The target is a GIY-YIG nuclease family protein from Eubacteriales, though the sequence here may be just one domain of it. The site is a mostly helical surface where exposed phenylalanine and methionine side chains lie beside polar and positively charged ones.

Target sequence: MDRQNRRELIAAYKGRKVRGGVFGIRNTVSGKILLLSTADLQGCENRFRFSQMTGSCTYSKVQQDWAKYGGQAFCFELYEALEKKEEQTDRQFREDIDTLYELWLEKLQGQALY

The starting design is a 64-residue minibinder: MEEEYNKLMDEMFAVGKDASNEEIRRIIRKLKAFRAKYPYAISVPDLSQFIGHLERVLAERAAQ

Predicted complex (target, then binder):
């Protein structure tokens, strides 16, 4: 295997980089936001879109409004992303995400939250 | 891999409630092919859930 093929194999493996962060599920009728954090933003967004497709809400806090207004009344909003660094453990990455969540909770004081 | 996954997700989420069975089967085949191509991707559990749902939709239509 030449050097170029090795680099392509390594890059493909590292293309599985996980971005975490803080996001919201906004009720577009009321303006209320469910504030959340995750170690896998892409996964969470796809699971939200899947919930809209199936009509089945995965977040109990919004379930009454989801039933009332429908899943299409909600939207996924990214607030801030963090990229996991190679040297970080999963625990360290989640600690950074938890800190970011608390900062965003403070930033959204005065907003209607679930 | 990431670009291929994103395109596949866009295709899947474009499937409407009135999609034909053939359209749904095509998406299932693409999801299964991606899972076979990248068996250790972190997205694989989600893909299995999505495949399961789409297969259940087809099964429910067949029982009508």
């Amino acid at each position: 295997m030449d050097r170029q093929n090795r680099r392509e194999l390594i890059a493909a493996y590292k293309g599985r980089k996980v971005r975490g962060g803080v996001f919201g599920i906004r009720n577009t009728v009321s303006g209320k936001i469910l504030l959340l954090s995750t170690a896998d933003l892409q996964g969470c967004e796809n699971r939200f879109r899947f919930s809209q497709m199936t009509g089945s809400c995965t977040y109990s806090k919004v379930q009454q409004d989801w039933a009332k207004y429908g899943g299409q009344a909600f939207c996924f909003e990214l607030y801030e992303a963090l990229e996991k660094k190679e040297e970080q453990t999963d625990r360290q990455f989640r600690e950074d995400i938890d800190t970011l969540y608390e900062l965003w909770l403070e930033k959204l004081q005065g907003q209607a939250l679930y | 891999m990431e670009e291929e996954y994103n395109k596949l997700m866009d295709e899947m989420f474009a499937v409407g409630k009135d999609a034909s069975n053939e359209e749904i089967r095509r998406i299932i085949r693409k999801l299964k092919a991606f899972r076979a191509k990248y068996p250790y991707a972190i997205s694989v559990p989600d893909l299995s859930q999505f495949i399961g749902h789409l297969e259940r939709v087809l099964a429910e239509r067949a029982a009508q």

All the structures and binding effects that follow are inferred by computation, and none has been measured.

At the start, the binder's first helix runs past target Q42, N46 and R49. Binder Y5 and N6 supply hydrogen bonds, M9 rests against target N46, and D10 forms a salt bridge with target R49. Binder F13 joins Q49, F50 and H53 of the third helix around the target's own F50, while binder D46 pairs with target R47. Every swap is in the binder, and each candidate is made from, and compared with, the best design so far.

The first candidate, M12F, is predicted to boost binding greatly. In the first helix, the methionine only grazes target M53, whereas the phenylalanine lies against both target F50 and M53. A broad ring probably covers this hydrophobic patch better than a thin, flexible chain does. The swap is carried forward.

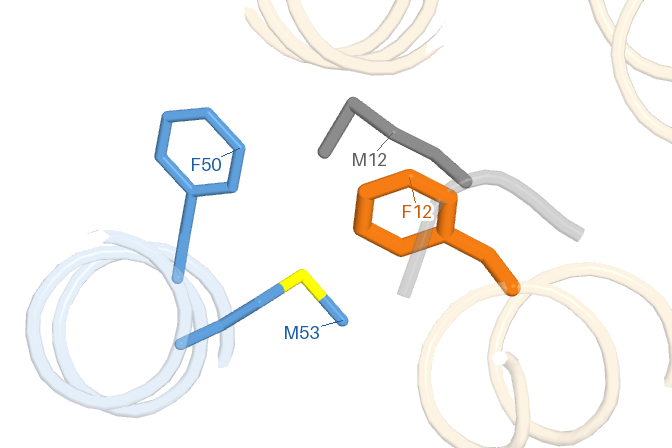
M12F beside target F50 and M53, with the old side chain in gray, the new one in orange and target residues in blue. Only one of the repeated predictions is pictured each time, with dashes for its possible hydrogen bonds; only those that persist from model to model count as bonds in the text.

F50M, in the binder's third helix, ranks far lower. The methionine still meets target F50, and binder F13 even gains a contact with target M53, so lost contacts don't explain the result. Two aromatic rings may simply fit together in a way that methionine cannot copy.

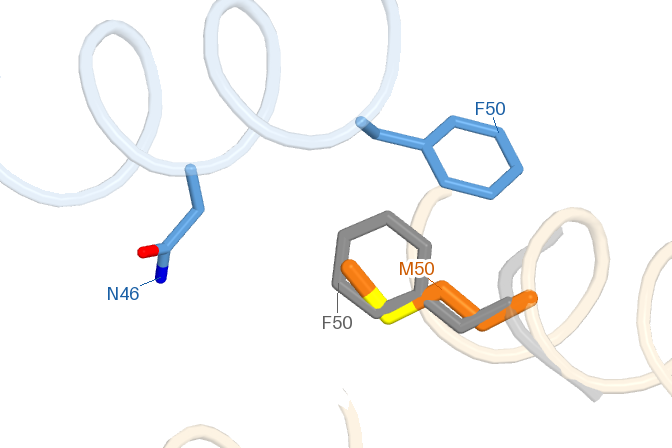
Binder F50M with target N46 and F50.

Combining Y38P, D46S and F50V has a strongly negative predicted effect, and the binder can no longer be placed reliably on the target. Serine lacks the charge that paired with target R47, and valine offers target F50 much less surface than a ring. The proline replaces a loop residue with no lasting target contact, but could alter the backbone. Any of them may contribute.

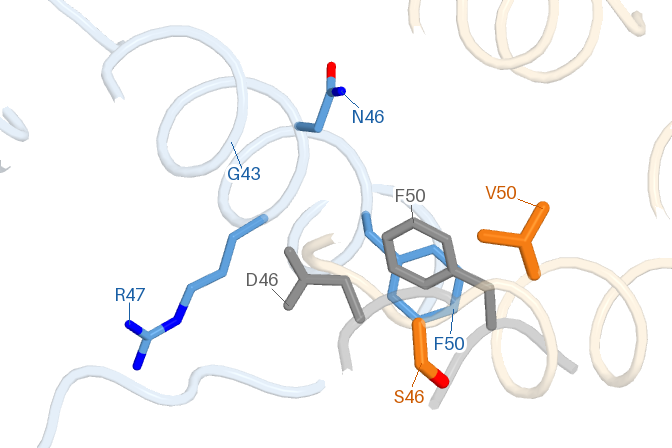
F50V and D46S with target G43, N46, R47 and F50.

The candidate with Y38M, F50T and H53F comes out far behind in the prediction. Besides changing the loop, it replaces two third-helix residues that sat against target F50, one of them with a small polar side chain. Its position on the target is too uncertain to show what the new residues do.

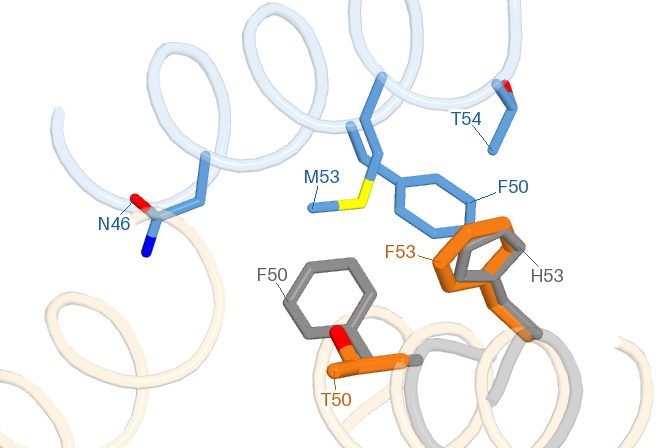
H53F and F50T overlaid on the earlier design's pose, with target N46, F50, M53 and T54.

D10E, in the first helix, leaves the ranking essentially unchanged. In the best design so far, the aspartate no longer holds its starting salt bridge, and the longer glutamate restores the link to target R49. Exposed charge pairs often yield little because water competes for both partners, which may apply here. The swap is not adopted.

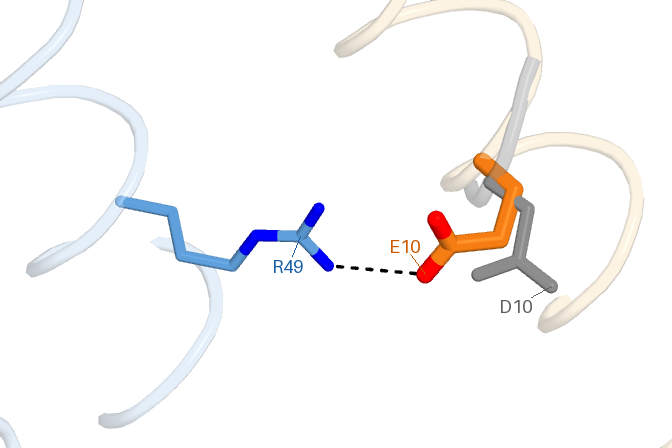
D10E with target R49.

Together, I42R and Q49P are predicted to diminish binding sharply, leaving no trustworthy model of the complex. The loop isoleucine lightly touched target R16 and D40, and the glutamine leaned on target F50. Proline could distort the third helix, and arginine could be repelled by target R16, but the two effects can't be separated.

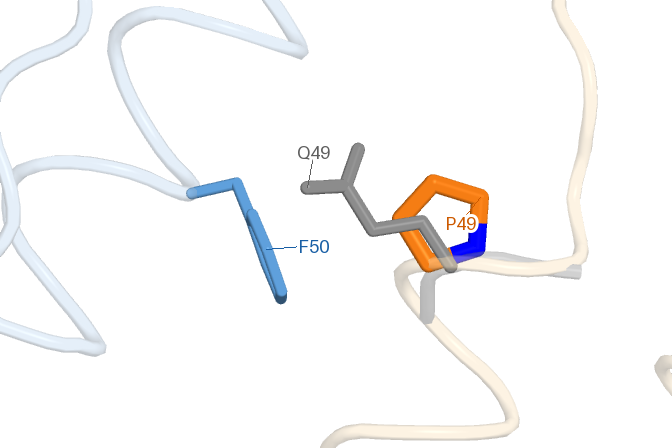
Q49P overlaid on the earlier design's pose, with target F50.

With K7R, F50Y and H53Y, the design ranks much lower. Position 7, in the first helix, has no regular target partner before or after. Both tyrosines keep the old contacts, and binder Y53 also reaches target M53, so the contacts give no clear cause. One possibility is that the new hydroxyl groups are awkward to bury around target F50.

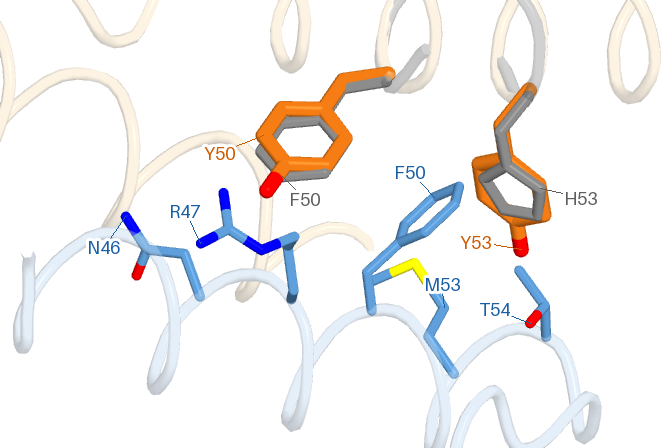
H53Y and F50Y with target N46, R47, F50, M53 and T54.

For M9Y paired with F50Y, the predicted effect is heavily negative. Binder M9 lay against target N46 and binder F50 against target F50, but with tyrosines in both places no dependable arrangement emerges. The bulkier side chains may crowd the center of the interface.

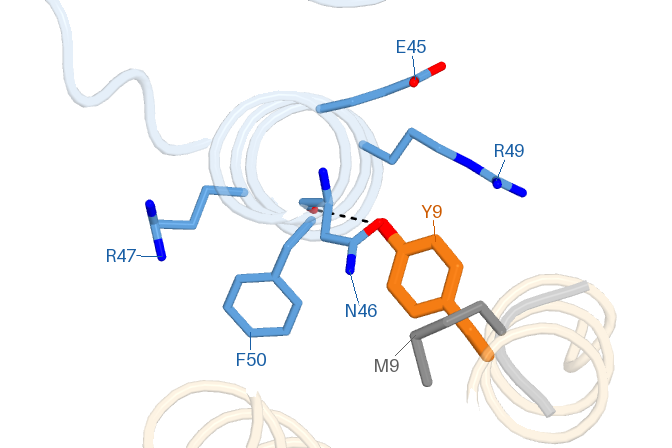
M9Y with target E45, N46, R47, R49 and F50.

F13Y, Y38I and D46S put the next candidate far behind in the prediction, with its placement unresolved. Alongside the loop change, it adds a hydroxyl to the ring that spanned target N46, R49 and F50, and removes the charge facing target R47. Either is a plausible cost.

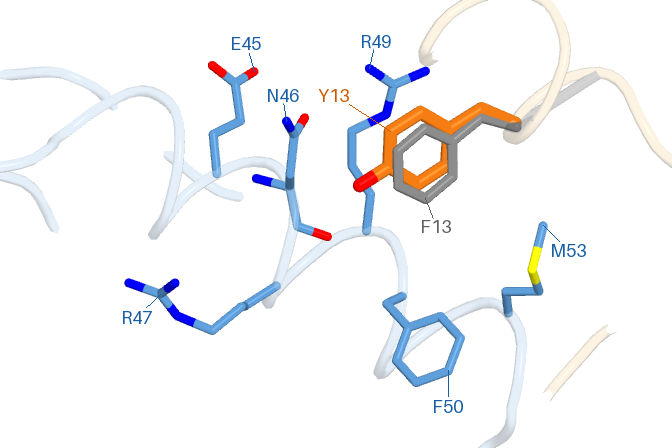
F13Y overlaid on the earlier design's pose, with target residues including N46, R49, F50 and M53.

The pair V15L and L31M is predicted to boost binding. The loop valine brushed target M53, yet the leucine makes no consistent contact, and neither residue at position 31 in the second helix engages the target. Elsewhere, binder F13 picks up target M53, while binder Y5 loses its hydrogen bond to target N46. The benefit may be indirect, perhaps through the binder's internal packing. Both swaps are kept.

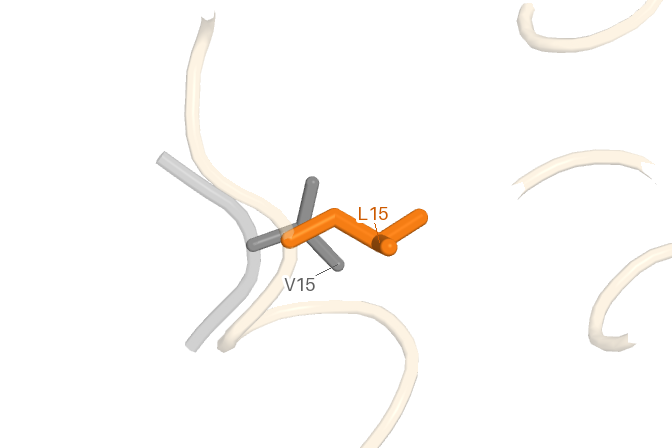
V15L, with no target residue near enough to be drawn.

A41I, a loop swap, ranks lower. The alanine just reached target Y13. The isoleucine loses that light contact, and neighboring binder Y40 stops resting against the same ring. A bulky, branched side chain seems to shift the loop away from its partner.

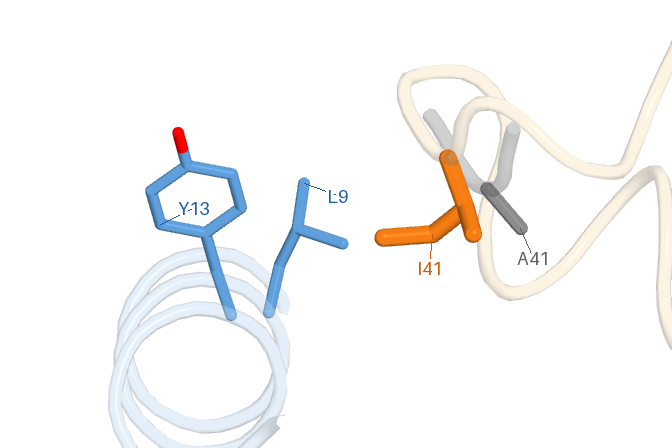
A41I with target L9 and Y13.

The predicted effect of E2D, M9T and F13W, all in the first helix, is strongly negative. Binder E2 only skimmed target R16 and K17, but M9 and F13 were central, together covering target N46, R49, F50 and M53. Shrinking one while enlarging the other could spoil the fit, though the modelled complex is too uncertain to confirm it.

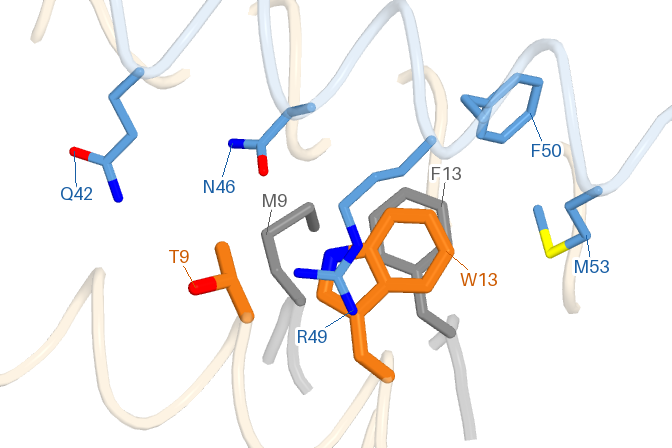
F13W and M9T with target Q42, N46, R49, F50 and M53.

A candidate carrying M9Q, Y40L and I42A comes out far behind in the prediction. The glutamine stays against target N46 and hydrogen bonds to both it and target Q42, and binder Y5 regains its own bond. In the loop, however, leucine gives up the tyrosine's close contact and backbone hydrogen bond with target Y13, and alanine loses touch with target D40. The added hydrogen bonds evidently don't guarantee a better design, and the lost loop contacts may outweigh them.

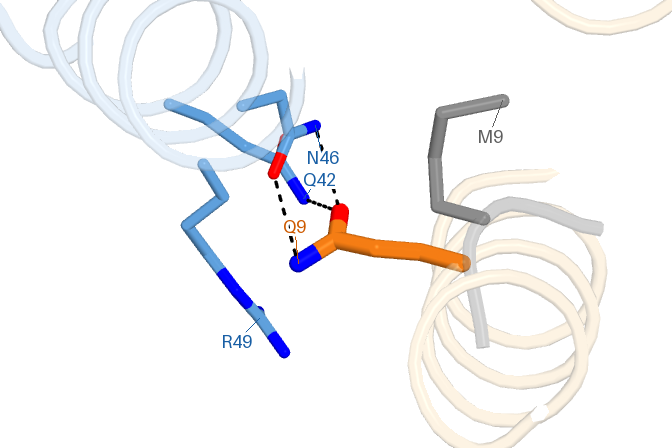
M9Q with target Q42, N46 and R49.

On its own, F13Y is predicted to diminish binding severely. The phenylalanine sat among target N46, R49, F50 and M53, and with tyrosine the binder finds no convincing position. Since the only difference is a hydroxyl, this spot probably has little tolerance for extra bulk or polarity at the ring's tip.

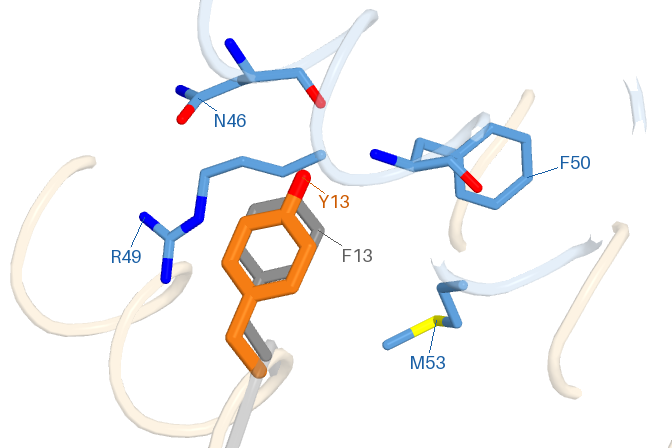
F13Y overlaid on the earlier design's pose, with target N46, R49, F50 and M53.

The first-helix combination Y5L, D10G and F12M ranks far lower, and its contacts can't be read with confidence. It removes the ring that met target Q42 and the ring that covered target F50 and M53. The aspartate had no firm partner, but glycine tends to loosen a helix. The result agrees with the earlier preference for binder F12 without isolating it.

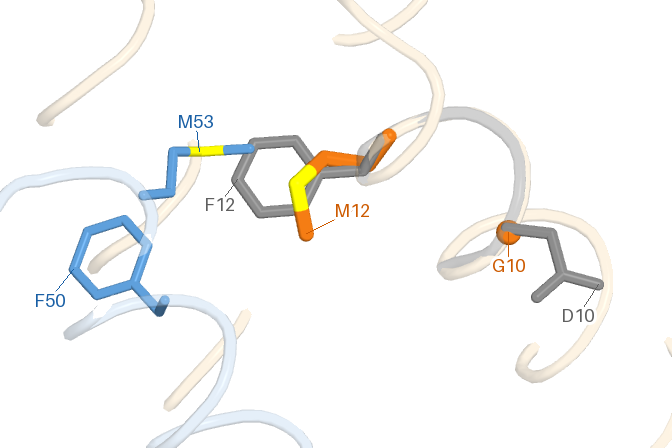
F12M and D10G overlaid on the earlier design's pose, with target F50 and M53.

With D10E, I42K and S48N, the candidate comes out ahead in the prediction. The glutamate forms a salt bridge with target R49, while position 48 in the third helix stays off the interface. The loop lysine trades contact with target D40 for a place near target R16, a normally unfavorable meeting of like charges. Binder E2 also settles against target R16, and binder Y5 eases away from target Q42. Because D10E alone made little difference earlier, the source of the gain is unclear. All three swaps are carried forward.

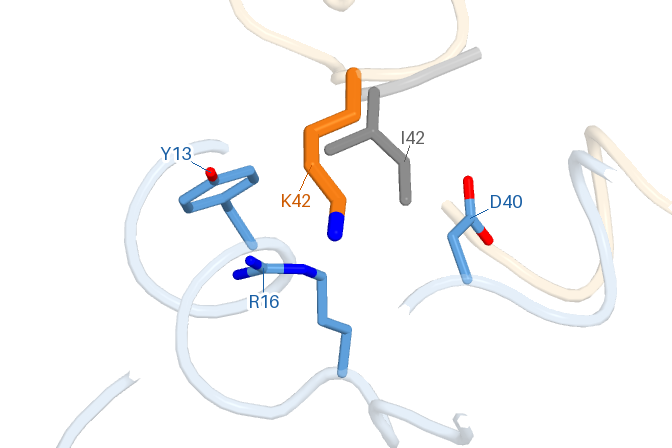
I42K with target Y13, R16 and D40.

Y5T with K37V has a large negative predicted effect, and the binder's placement becomes doubtful. The tyrosine had only glancing contact with target Q42 and N46, and the second-helix lysine had no stable contact, so the interface explains little. Threonine and valine both branch close to the backbone and may destabilize their helices.

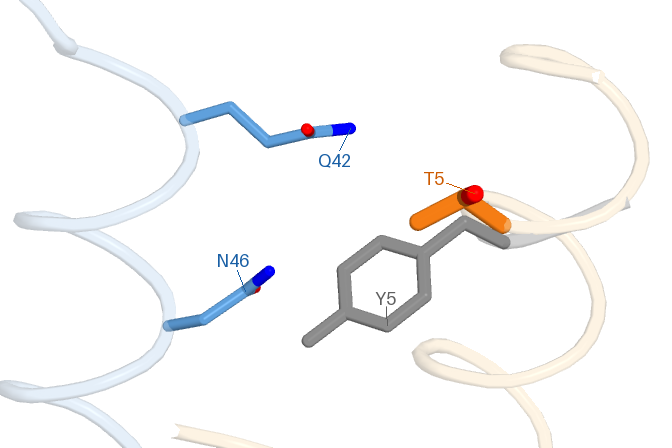
Y5T overlaid on the earlier design's pose, with target Q42 and N46.

Pairing F13Y with H53Y is predicted to diminish binding greatly. Binder Y13 hydrogen bonds to the backbone of target N46 but loses target F50, while binder Y53 adds target M53 to its contacts. Elsewhere, binder Y5 returns to target Q42 and binder M1 leaves target Y13. Given how F13Y fared alone, it could account for the drop despite the new hydrogen bond.

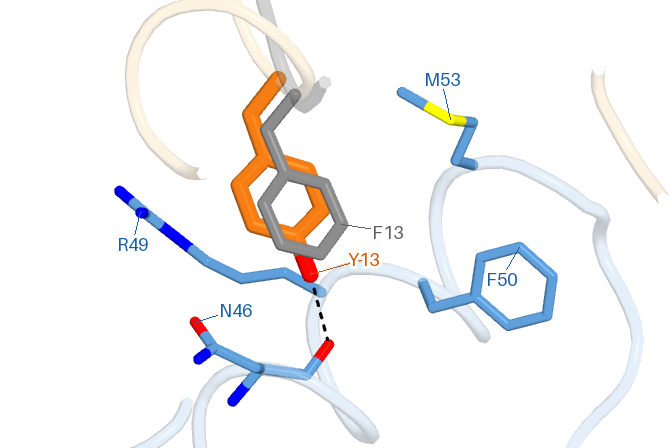
F13Y with target N46, R49, F50 and M53.

The best design overall carries D10E, M12F, V15L, L31M, I42K and S48N. It ranks far higher than the start, and its interface is predicted with confidence.

Final sequence: MEEEYNKLMEEFFALGKDASNEEIRRIIRKMKAFRAKYPYAKSVPDLNQFIGHLERVLAERAAQ

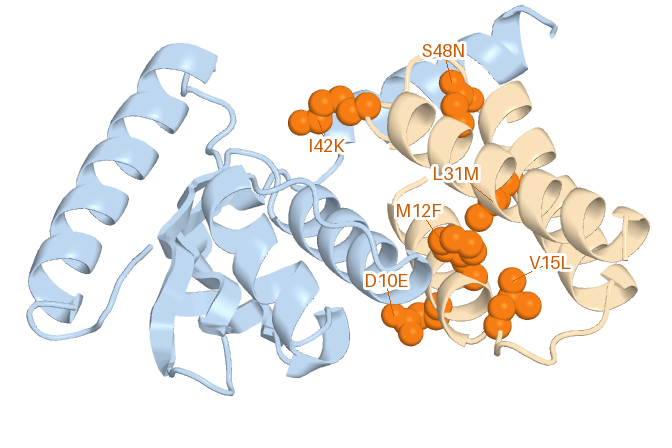
The whole final complex, with the target in pale blue, the binder in pale orange and side chains that differ from the start as orange spheres.

Above all, the predictions favor a binder that surrounds target F50 and M53 with plain aromatic rings. Phenylalanine is preferred at binder positions 12, 13 and 50, each backed by a single-swap comparison, and binder Q49 and H53 complete the cluster. Around it, the favored design sets M9 against target N46, hydrogen bonds N6 to target Q42, and offers the acidic E10 and D46 to target R49 and R47, although the individual value of these contacts is less certain. At the edge, binder M1 and E2 meet target Y13 and R16, binder Y38 and Y40 rest on target L9, and small alanine is preferred to isoleucine at position 41.

The predictions disfavor trading the central phenylalanines for methionine at 12 or 50, or tyrosine at 13. Combinations that replace binder M9, D46 or H53, or put proline, glycine, threonine or valine into the helices, also rank poorly. Extra hydrogen bonds and salt bridges are no dependable gain against this target, so the aromatic fit comes first.